Designing a minibinder against a Myxococcia globin

How does a small protein hold on to a helical surface where greasy side chains lie among charged ones? This site on a globin from Myxococcia offers tryptophan, leucine and valine for nonpolar contact, interspersed with acidic residues and an arginine. A binder has to cover the nonpolar parts without cutting the charges off from both water and partners.

The target sequence: MSRTATAKDVASGAPLAEPAPDADALWRALETIAGCQEALVERLYEDFFARCPEARPLFGVYAIAEREEMVAETLRSIVALHEGEPWLEGNLEALGRSHEEYGVTSSMYPIFVESFVASVGAAAGVPLDEAAQTALRSAIAHVTERMRVAGEASARPT

The starting design, a 73-residue minibinder: MKRRRRFYLLLVPIEFKGKKYRAIAQAYRNNNNLTISQFSRIKNPELKEEAKKKLRELAKELAKEIEEEEEEE

The starting design met the globin with strands and nearby loops. On its first strand, F7 lay against target A72 and L75, L9 against A34, and L11 against E31 and A34. On the second, R22 and I24 touched target W27, and Y28 hydrogen-bonded to target R76.

All structures and outcomes here were computed, by comparing predicted interfaces, and none was measured. Each mutant was built on the best design so far, and every mutation refers to a binder residue.

Mutant 1. Q38->L brought no real change in predicted affinity from the starting design. Binder Q38, on the third strand, had only grazed target V79, A80 and W87, and leucine found no lasting contact. The binder shifted, bringing I24 against target E31 and F39 against target W27, while R22 came away from W27. A greasier side chain probably gains little without a surface to rest on.

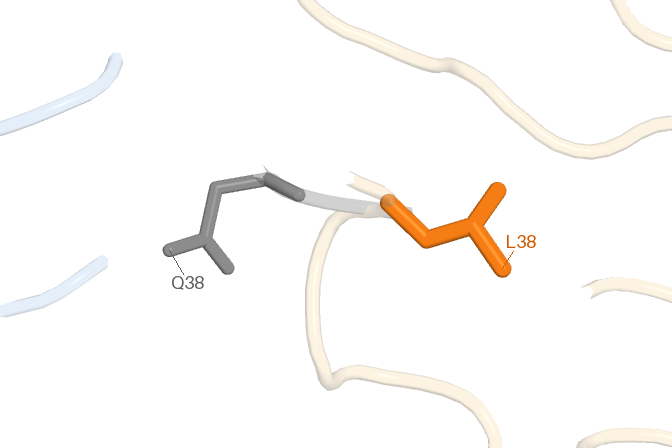
Q38->L with the old binder overlaid on the new pose, the old side chain gray and the new one orange; target residues, blue in these close-ups, are too distant to be drawn here. These views use one predicted model apiece and draw its polar contacts as dashes; the discussion ignores those that don't recur across predictions.

Mutant 2. Q38->G also matched the starting design in the predictions. Glycine removed the side chain and its faint contacts altogether. The pose moved again, with binder I24 reaching target E31 and R22 leaving target W27. Since neither leucine nor glycine mattered, position 38 seemed to carry little load at this stage.

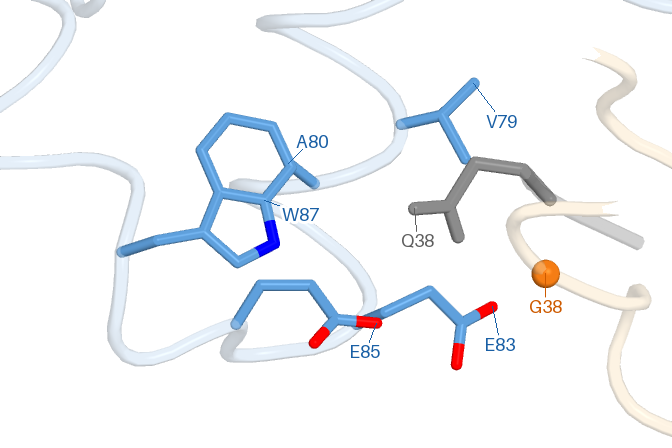
Q38->G beside target V79, A80, E83, E85 and W87.

Mutant 3. For modelled binding, Y8->W was inconsequential. Tyrosine on the first strand had just brushed target Q37, and the larger indole did no more. In a shifted pose, binder F7 settled against Q37 and R41 hydrogen-bonded to the backbone of target H82, with no net benefit.

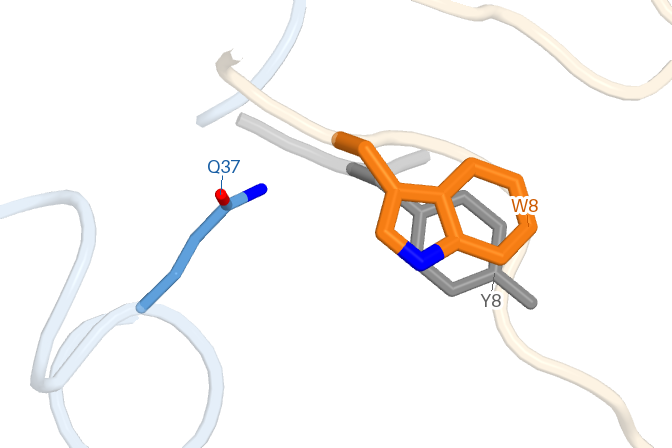
Y8->W next to target Q37.

Mutant 4. Against the starting design, I24->L was predicted to leave binding about the same. Both isomers rested on target W27 and L30 from the second strand. The binder moved, and F39 replaced R22 against W27. This nonpolar patch apparently accepted either branching pattern.

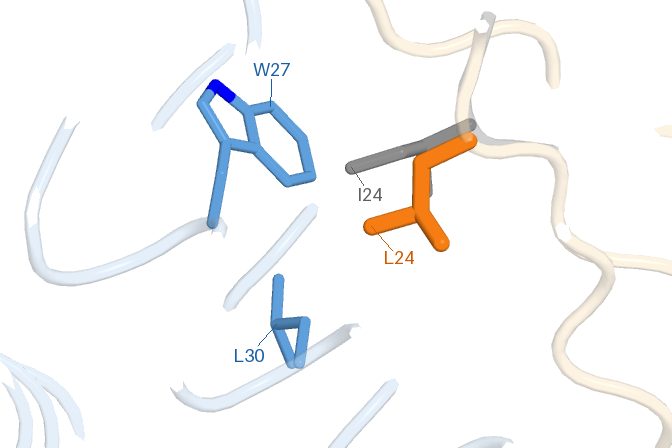
I24->L by target W27 and L30, with the old binder overlaid on the new pose.

Mutant 5. F7->W showed no clear departure in predicted affinity, though the mutant could not be placed on the target with confidence. Phenylalanine had sat against target A72 and L75, a natural home for a nonpolar ring. Whether tryptophan could fit there remained uncertain, and F7 stayed.

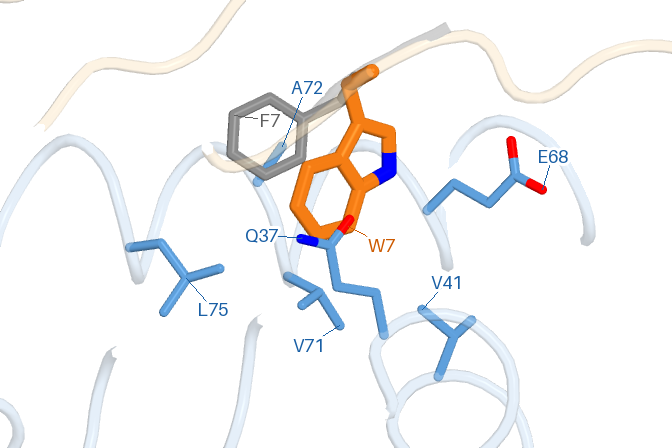
F7->W among target Q37, V41, E68, V71, A72 and L75.

Mutant 6. R22->Y underperformed the starting design in the predictions. Arginine had done two jobs from the second strand, lying against target W27 and forming a salt bridge with target E31. Tyrosine can cover a ring but brings no positive charge, which may explain the decline. No reliable pose emerged to check that idea.

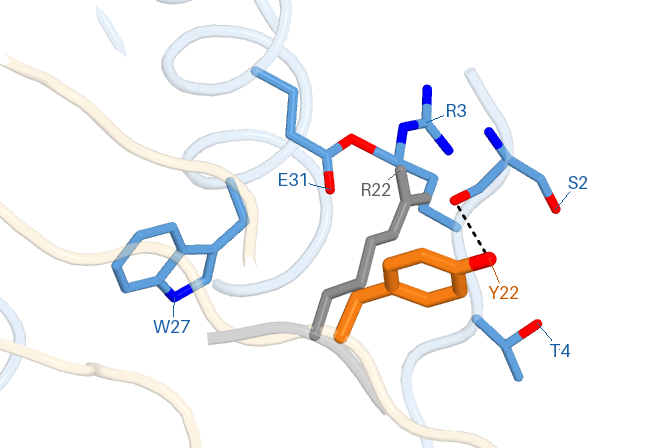
R22->Y with target S2, R3, T4, W27 and E31.

Mutant 7. For predicted binding, L11->Q was harmful. Leucine on the first strand had rested against target E31 and A34. Even a glutamate has a nonpolar stem, and replacing leucine with a polar amide plausibly spoiled that contact. The mutant's placement was uncertain, so its new contacts were unknown.

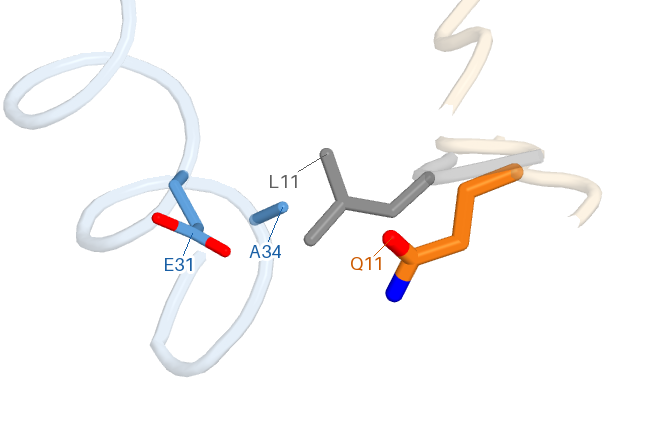
L11->Q near target E31 and A34, with the mutant overlaid on the earlier pose.

Mutant 8. R5->Y was expected to bind about as well as the starting design. In the loop before the first strand, arginine had scarcely reached target E68. Tyrosine lay against both E38 and E68 of the target and hydrogen-bonded to the E38 backbone. However, the pose shifted and binder R22 lost its contact with target W27, which may have offset the local gain.

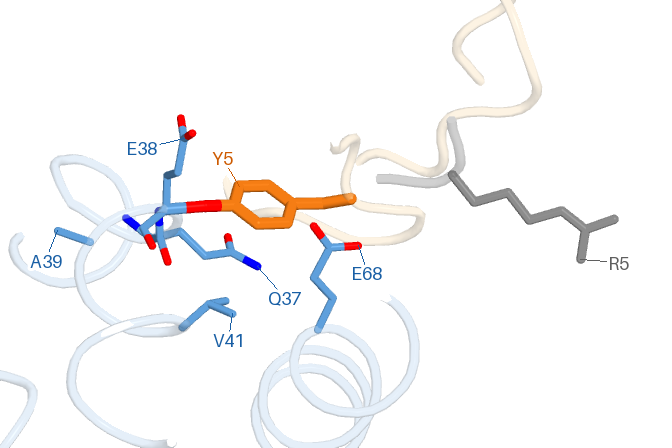
R5->Y among target Q37, E38, A39, V41 and E68, with the old binder overlaid on the new pose.

Mutant 9. P13->K improved predicted affinity and became the best design so far. Proline, on the first strand, had made no consistent contact, whereas lysine reached target W27. Further away, binder R5 came against target Q37, and R6 and F7 made backbone hydrogen bonds to target E68.

Lysine's long hydrocarbon stem suits a tryptophan face, and its charge suits the acidic surroundings. Removing proline also restores a backbone NH and may have let the strand settle better. This one substitution could not separate those effects. K13 was carried forward.

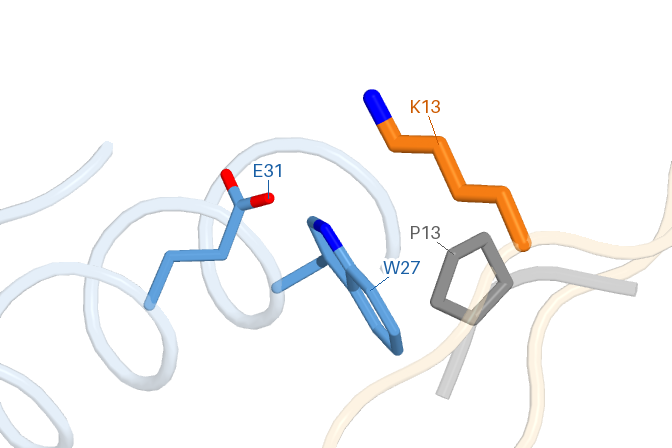
P13->K by target W27 and E31, with the old binder overlaid on the new pose.

Mutant 10. R5->K fell short of the K13 design in the predictions. In this background, arginine lay against target Q37 and E38. Lysine kept only Q37, and binder F7 lost its backbone hydrogen bond to target E68. The charge was unchanged, which suggested that shape and surface coverage mattered at position 5.

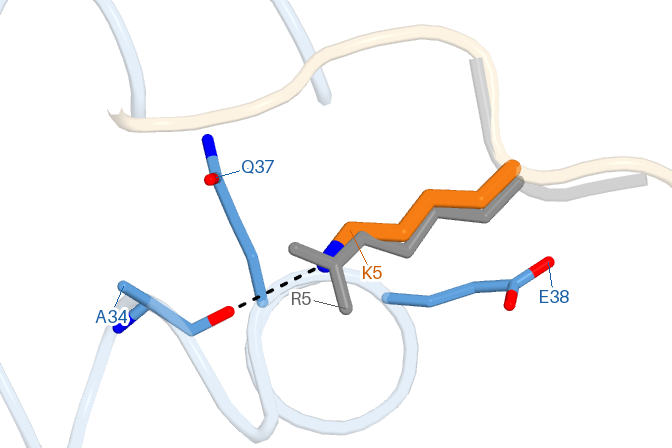
R5->K near target A34, Q37 and E38, with the old binder overlaid on the new pose.

Mutant 11. R22->Y, now made alongside K13, was very harmful to modelled binding. Arginine still lay against target W27, but its salt bridge in this design was with target D24. Tyrosine again gave no trustworthy pose. The larger penalty hinted that the improved interface relied more heavily on this arginine.

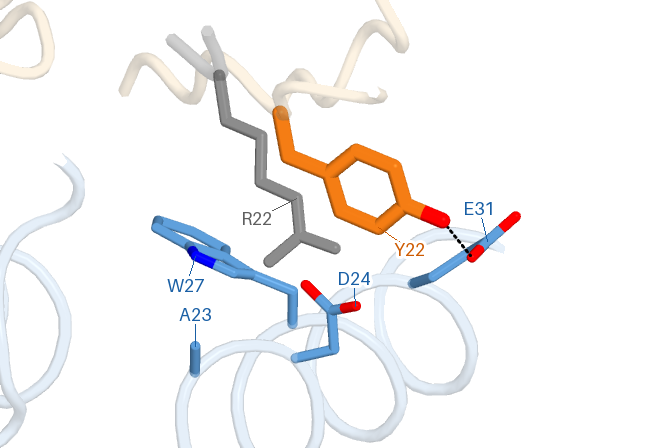
R22->Y with target A23, D24, W27 and E31.

Mutant 12. Against the K13 design, R22->F was predicted to make a far poorer binder, again without a dependable pose. Phenylalanine could in principle stack on target W27, but it had no way to replace the salt bridge with target D24. Since both aromatic residues fared badly, tyrosine's hydroxyl was unlikely to be the problem.

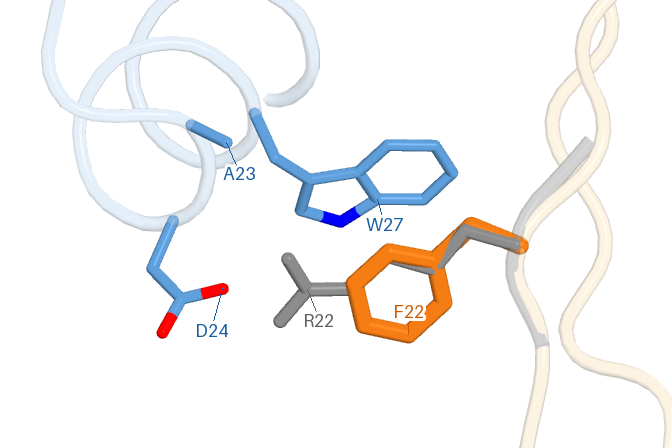
R22->F near target A23, D24 and W27, with the mutant overlaid on the earlier pose.

Mutant 13. R5->L brought a large improvement in predicted affinity and became the best design so far. Leucine kept arginine's contacts with target Q37 and E38 and added V41 and E68. Binder F7 gained contact with target R76, and Y8 both leaned on target E38 and hydrogen-bonded to it, while L9 left target L30.

The nearby glutamates might seem to call for a positive charge, yet leucine beat arginine and lysine did worse. A compact nonpolar group probably fitted better against V41 and the stems of the polar residues. The bulkier tyrosine had not reached V41, although it was tested without K13. L5 was carried forward with K13.

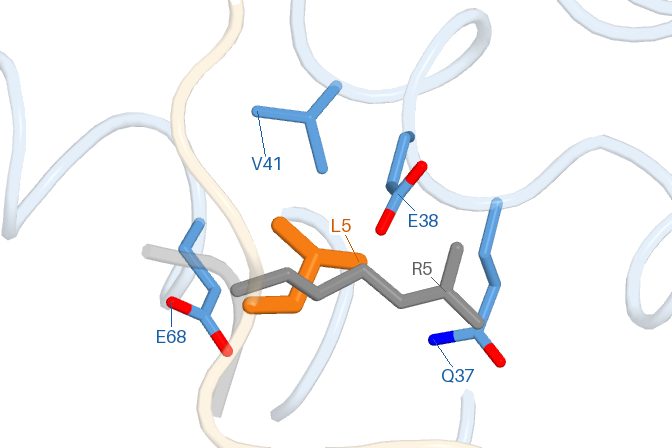
R5->L among target Q37, E38, V41 and E68, with the old binder overlaid on the new pose.

Mutant 14. S40->K underperformed the L5 and K13 design in the predictions. Serine, in the loop after the third strand, had hydrogen-bonded to target E83. Lysine instead formed a salt bridge with target E85, and binder R41 came against E83. An exposed salt bridge on a flexible side chain can be worth less than a short, well-placed hydrogen bond, and that may have been the case here.

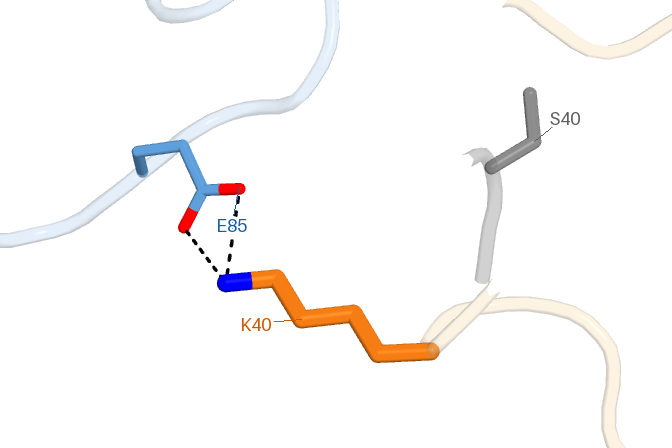
S40->K beside target E85, with the old binder overlaid on the new pose.

Mutant 15. For computed binding, Q26->H made little difference. Glutamine on the second strand had lightly touched target R76 and V79, and histidine sat more firmly against R76. That closer contact brought no clear advantage, so Q26 was retained.

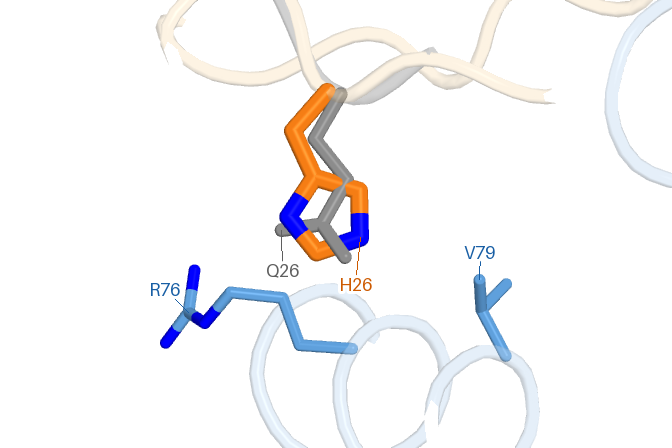
Q26->H next to target R76 and V79.

Mutant 16. Against the best design so far, R22->M was predicted to weaken binding greatly. Methionine still touched target W27 and reached H82, but the salt bridge with target D24 was gone and the pose shifted. Binder F7 lost its backbone hydrogen bonds to target Q37 and E68, along with its contact with L75. New contacts from binder R4 to target E38 and R6 to E68 did not compensate. Covering W27 was evidently not enough, and the arginine's charge probably helped hold the whole binder in register.

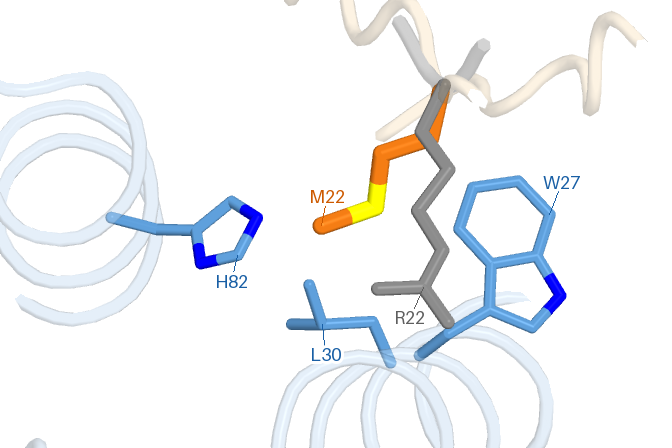
R22->M near target W27, L30 and H82, with the old binder overlaid on the new pose.

The best design overall was mutant 13, carrying R5->L + P13->K. It was predicted to bind far better than the start, with a confidently modelled interface.

The final sequence: MKRRLRFYLLLVKIEFKGKKYRAIAQAYRNNNNLTISQFSRIKNPELKEEAKKKLRELAKELAKEIEEEEEEE

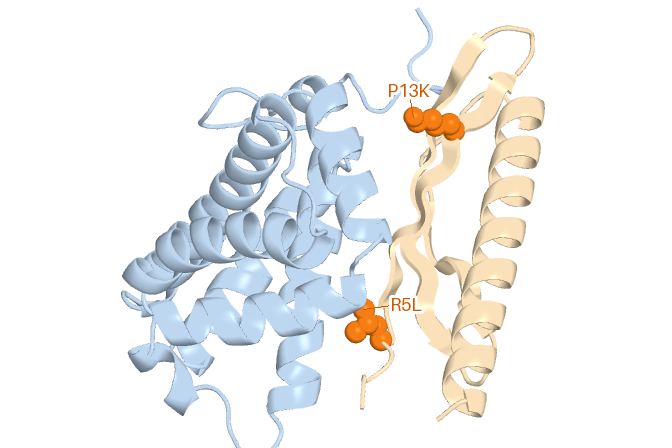
The whole final complex, with the target pale blue, the binder pale orange and the side chains that differ from the start as orange spheres.

So what did this target want? Around target W27, the predictions favored long, positively charged side chains that could both touch the ring and reach an acid. In the final model, binder R22 did so with target D24, and K13 with target E31. At the other end of the first strand, they favored a compact nonpolar residue at binder position 5, with leucine nestled among target Q37, E38, V41 and E68.

Between those ends, binder F7, L9, L11 and I24 covered a largely nonpolar stretch including target W27, L30, A72, L75 and V79. Backbone hydrogen bonds tied binder R6, F7 and L9 to target Q37 or E68. Polar side chains secured the rim, pairing binder Y8 with target E38, Y28 with R76, S40 with E83, and Q38 and R41 with E85, though several of these were never tested in the final setting.

The predictions argued against uncharged replacements for binder R22, glutamine at 11, proline at 13, and lysine at 5 or 40. A nearby acid alone did not justify a positive charge: the favored side chains also fitted the surface beneath them.